Biochemist: The target is a YlxR family protein from the Terrabacteria group: MSAGRKTHGRTCIACRQVADKPELVRVVRAVDGFIHIDPSGKVNGRGAYVHPRQQCFDAAIRRRRFDHALKVRLQEDDTDKLLKDFERLKNVIEFDAHKEGDSS

The starting minibinder is: NEELRRLIRSMEEMLDKMMIYIYIMRRRRARAAAAGAAAEAAELDRILEDAENDYARYFEIYVRLRRRLRRQQ

Predicted complex (target, then binder):
């Protein structure tokens, strides 16, 4: 019942649904201006949360939801880096989900 | 400063691997909780907290190195 780390929900910037923090991916604008996925939730900087699904990530990019949430204009390099990082993460998550179906 | 650039690239690779590890462990923690495996979920919470703290520390070092590189160019 007490899961100490799930006390506050966060809103996905793409679909605007509230979810527990572990279900979302944090994207942060660090103090030196770089945009990165923050798996720790502890990196200093303004952050935004998004579901790790193609629909949500694509919508956030297309509709400039990261720009608004992070108070920055994302450059092509920023967007390319995020898409590359997200694609790697998505492939890992999908691979791990397939292994869930194994009965050993 | 080529040595500094090499260190920065090495840290980027390490942080990327740590990111992937953290997300895999989060999924395992979610599955353990859904299956009622409370002891496993608690152990994964400890692992995740340590990994998240380490990531944040290494990220701070990485940011400092990147700022140092920009000042030397």

Structural biologist: All structures and outcomes here are computed predictions, with no measurements behind them.

Biochemist: What do the binder mutations Tyr55His and Glu60Asp do?

Structural biologist: Together they rank worse than the start. In the binder's second helix, Tyr55 lies against target Pro39, Ser40 and Val43, and the smaller histidine loses Val43. Glu60 only grazes target Asn44, and aspartate has no lasting contact. Either shortening could be responsible, and neither is kept.

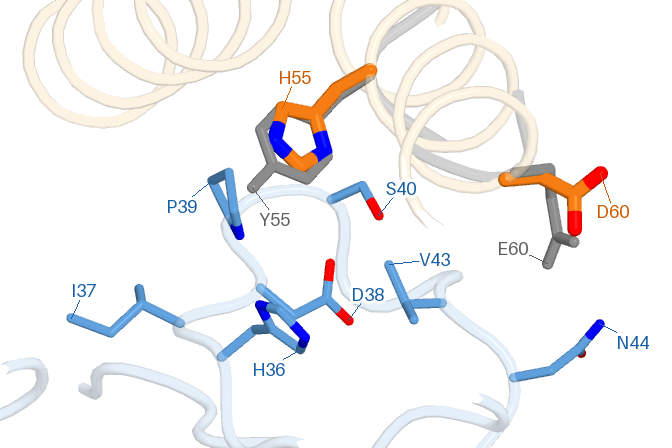
Tyr55His and Glu60Asp near target Pro39, Ser40, Val43 and Asn44, with old side chains gray, new ones orange and target residues blue. Only one of the repeated predictions is pictured each time, with dashes for its possible hydrogen bonds; the discussion ignores those that don't recur across predictions.

Biochemist: What about Asp16Glu with Ile22Arg, in the first helix?

Structural biologist: That pair scores far below the start. Asp16 originally forms a salt bridge with target Arg88, close to target Asp85, while Ile22 rests on target Pro39. The variant cannot be placed reliably on the target, so its contacts offer no explanation.

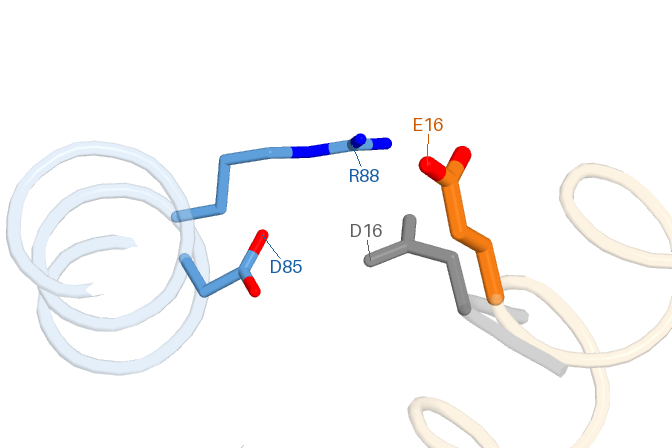
Asp16Glu near target Asp85 and Arg88, with the variant overlaid on the earlier design's pose.

Biochemist: And Arg26Met with Val63Tyr?

Structural biologist: They come out behind in the prediction. Arg26, in the first helix, touches target Pro22 and hydrogen-bonds to the backbone of target Pro39. Methionine cannot donate that bond and only brushes both prolines. Binder position 63 meets target Asp32 as either valine or tyrosine. The lost bond is a plausible cause, though the bulkier tyrosine may contribute.

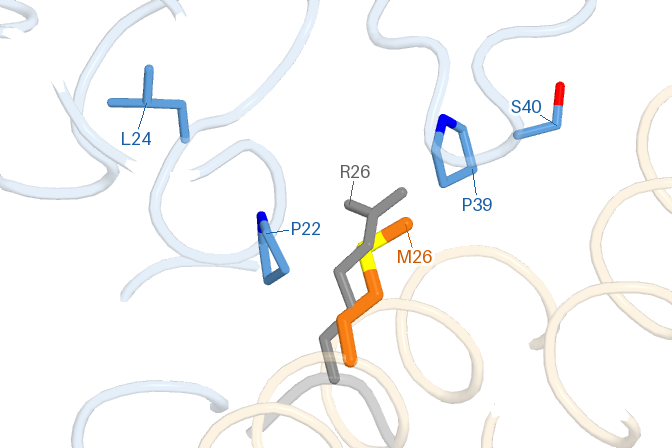
Arg26Met beside target Pro22 and Pro39.

Biochemist: How does Asp45Lys fare?

Structural biologist: It is predicted to be neutral. Neither side chain at this second-helix position holds a contact with the target, which may be why reversing the charge matters little. The start remains the working design.

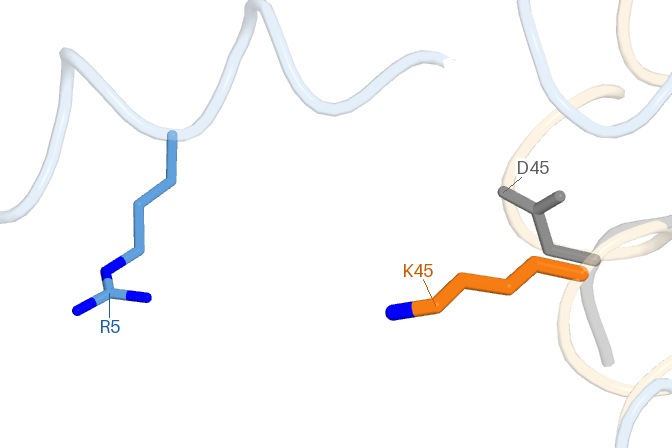
Asp45Lys with target Arg5.

Biochemist: What happens with Arg26Gln?

Structural biologist: It ranks about level and is not adopted. Glutamine gives up target Pro22 but still hydrogen-bonds to the backbone of target Pro39. This suggests that a hydrogen-bond donor is enough here, even without a charge.

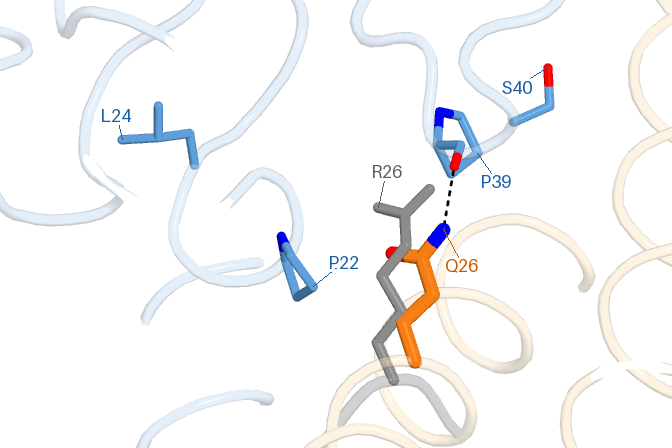
Arg26Gln beside target Pro22 and Pro39.

Biochemist: What does a step combining Phe59Lys and Arg70Tyr give?

Structural biologist: It underperforms badly in silico. Phe59, in the second helix, sits against target Ala30, His36 and Val43. Lysine loses Ala30 and brings a charge to a largely nonpolar patch, which probably hurts. However, Tyr70 also loses the faint contact of Arg70 with target Asp32, so the effects cannot be separated.

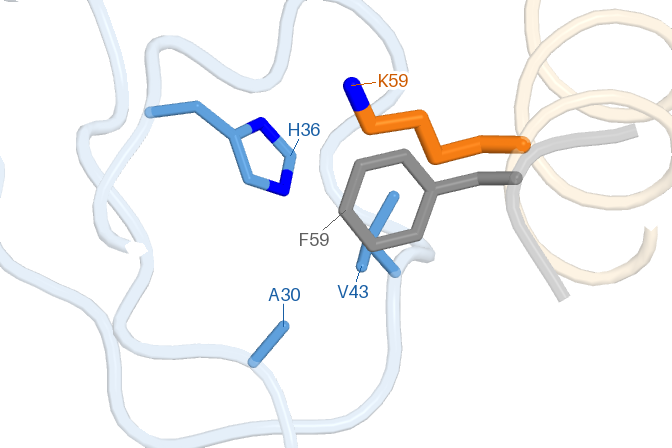
Phe59Lys with target Ala30, His36 and Val43.

Biochemist: And Glu49Ile?

Structural biologist: The ranking hardly moves, and Glu49 stays. In these models, neither glutamate nor isoleucine engages the target consistently from this spot on the second helix, so the added nonpolar surface seems to go unused.

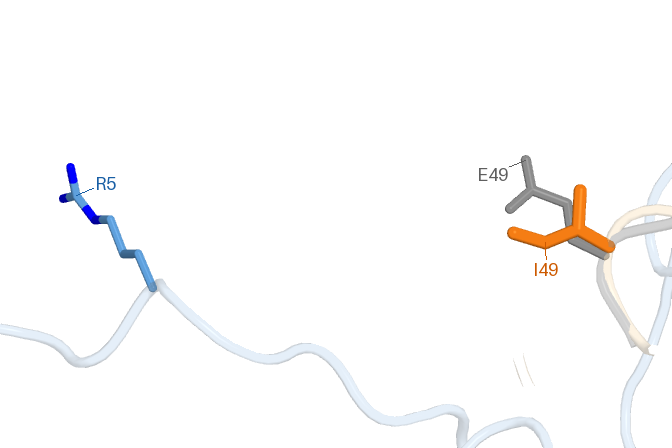
Glu49Ile with target Arg5.

Biochemist: How about Tyr23Ile with Ala37Asp?

Structural biologist: This pair ranks better and becomes the working design. Tyr23, in the first helix, contacts target Val25, Pro39 and Leu89, whereas isoleucine meets Leu89 and Ile93 on a target helix. A compact, branched side chain may suit that aliphatic surface. Binder residue 37 lies in a loop with no stable target contact either way, but neither mutation is tested alone.

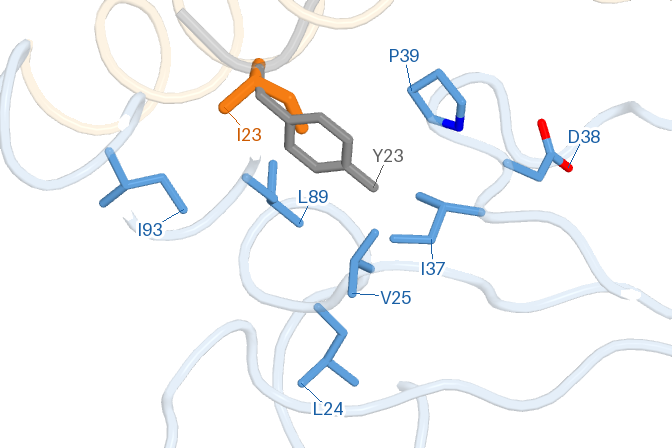
Tyr23Ile among target Val25, Pro39, Leu89 and Ile93.

Biochemist: What does Arg66His do on that background?

Structural biologist: It is predicted to be deleterious. Both side chains lean on target Phe34 from the second helix. Elsewhere, binder Arg70 loses its contact with Phe34, while binder Tyr55 gains a hydrogen bond to target His36. Histidine's shorter reach or mostly uncharged state may matter, but the contacts do not settle it.

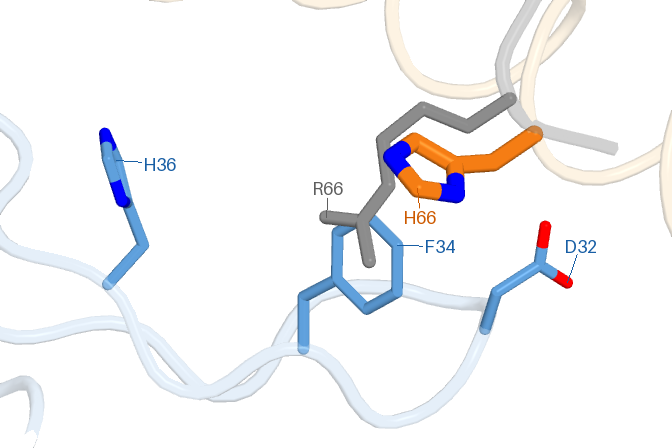
Arg66His near target Asp32, Phe34 and His36.

Biochemist: And Met19Phe?

Structural biologist: It comes out ahead in the prediction and is carried forward. Met19, in the first helix, touches target Ile37 and Pro39. Phenylalanine keeps both and adds target Leu89, so the ring appears to fill this hydrophobic patch more fully. Binder Ile23 also picks up target Pro39 and Val92, although binder Arg26 loses target Pro22.

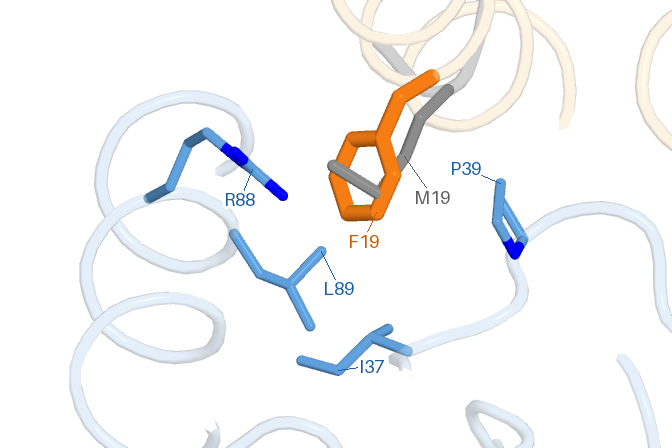
Met19Phe with target Ile37, Pro39 and Leu89.

Biochemist: What is the effect of Arg27Tyr?

Structural biologist: It scores below the working design. Arg27, in the first helix, lies along target Ile93 and Asp96 and forms a salt bridge with the aspartate. Tyrosine retains only Ile93. Binder Arg28 pairs with Asp96 instead, apparently without making up for the loss.

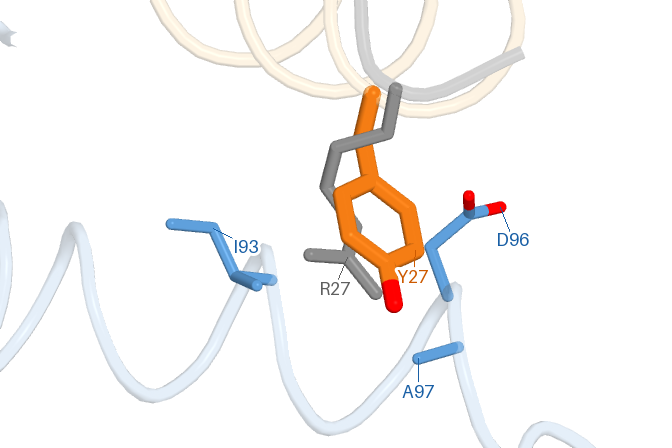
Arg27Tyr near target Ile93 and Asp96.

Biochemist: How do Glu52Pro and Ala56Thr fare together?

Structural biologist: They rank far worse. Residue 52 still touches target Ser40 and Lys42, and residue 56 keeps Lys42 while adding a hydrogen bond to Ser40. But the working design now has binder Glu49 salt-bridged to target Lys42 and binder Glu60 against target Asn44, and these contacts vanish. Proline lacks a backbone amide hydrogen and threonine is a poor helix former, so either could disturb the second helix.

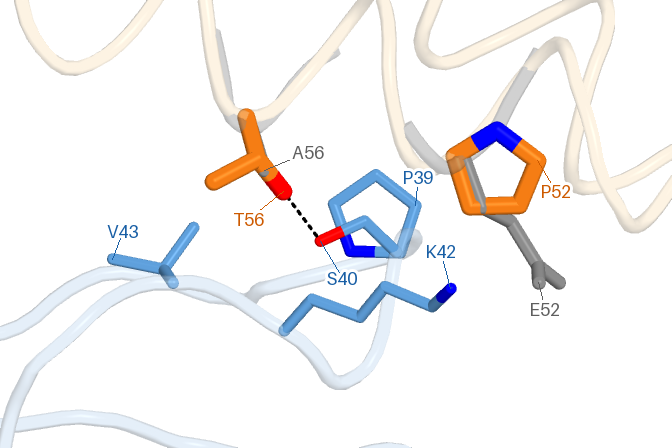
Glu52Pro and Ala56Thr beside target Ser40 and Lys42.

Biochemist: What about Ile22Tyr?

Structural biologist: It is predicted to be strongly deleterious. Like isoleucine, tyrosine rests on target Pro39, and it even adds a hydrogen bond to that residue's backbone, but binder Ile23 loses its own contact there. Perhaps a longer, more polar side chain crowds this site, which would also fit the earlier step containing Ile22Arg.

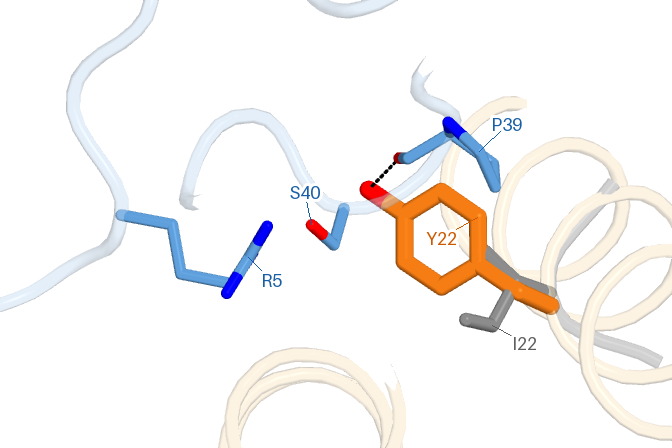
Ile22Tyr near target Pro39 and Ser40.

Biochemist: And Glu60Asn?

Structural biologist: It scores about the same, so Glu60 stays. Glutamate touches and hydrogen-bonds to target Asn44, while asparagine keeps the contact and bonds to its backbone. The negative charge seems dispensable.

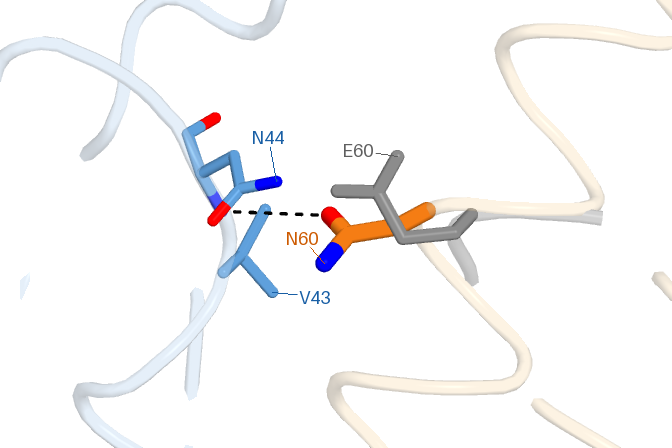
Glu60Asn beside target Val43 and Asn44.

Biochemist: What does Arg66Lys give?

Structural biologist: It is neutral in silico and is not kept. In the current working design, Arg66 forms a salt bridge with target Asp32 besides touching target Phe34. Lysine preserves only the bridge. Since histidine keeps Phe34 yet ranks worse, a long, positively charged side chain is probably what counts.

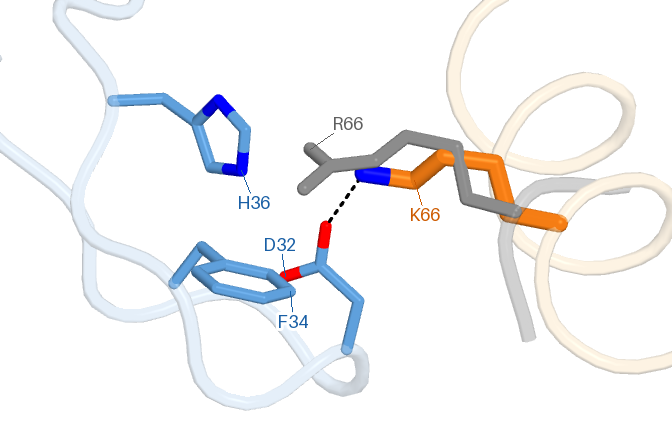
Arg66Lys near target Asp32 and Phe34.

Biochemist: How does Met11Thr do?

Structural biologist: It comes out roughly even and is left aside. Neither residue makes a persistent target contact from this part of the first helix. Binder Glu60 lets go of target Asn44, which suggests that interaction contributes little.

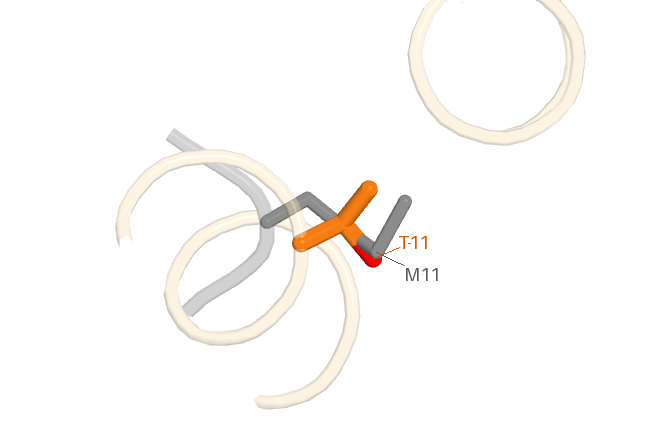
Met11Thr, with no target residue near enough to be drawn.

Biochemist: Which design is best overall?

Structural biologist: The one carrying Met19Phe, Tyr23Ile and Ala37Asp, which ranks far better than the start and has a confidently predicted interface: NEELRRLIRSMEEMLDKMFIYIIIMRRRRARAAAAGDAAEAAELDRILEDAENDYARYFEIYVRLRRRLRRQQ

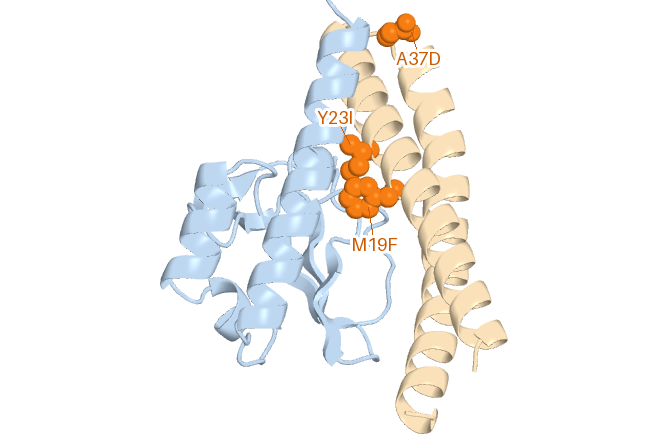
The final complex, with the target pale blue, the binder pale orange and the Met19Phe, Tyr23Ile and Ala37Asp side chains as orange spheres.

Biochemist: So what does this target want from a binder?

Structural biologist: The predictions favor a hydrophobic face on the first helix, with Phe19, Ile20, Ile22 and Ile23 covering target Ile37, Pro39, Leu89 and Val92. The aromatic ring at 19 is the only gain traced to a single mutation. Complementary charges flank that face: binder Asp16 meets target Arg88, and binder Arg27 and Arg31 meet the acidic patch of target Asp96 and Glu100. A hydrogen-bond donor appears to suit binder position 26.

On the second helix, they favor keeping aromatic Tyr55 and Phe59 around target Val43, polar residues facing target Lys42, and arginine or lysine at 66 for target Asp32. Binder positions 11, 45, 49 and 60 tolerate the single mutations tried. The predictions argue against tyrosine at 22 or 27 and histidine at 66. Less certainly, because those mutations come in pairs, they also disfavor a charge at 22 or 59, a smaller ring at 55, and poor helix formers at 52 and 56.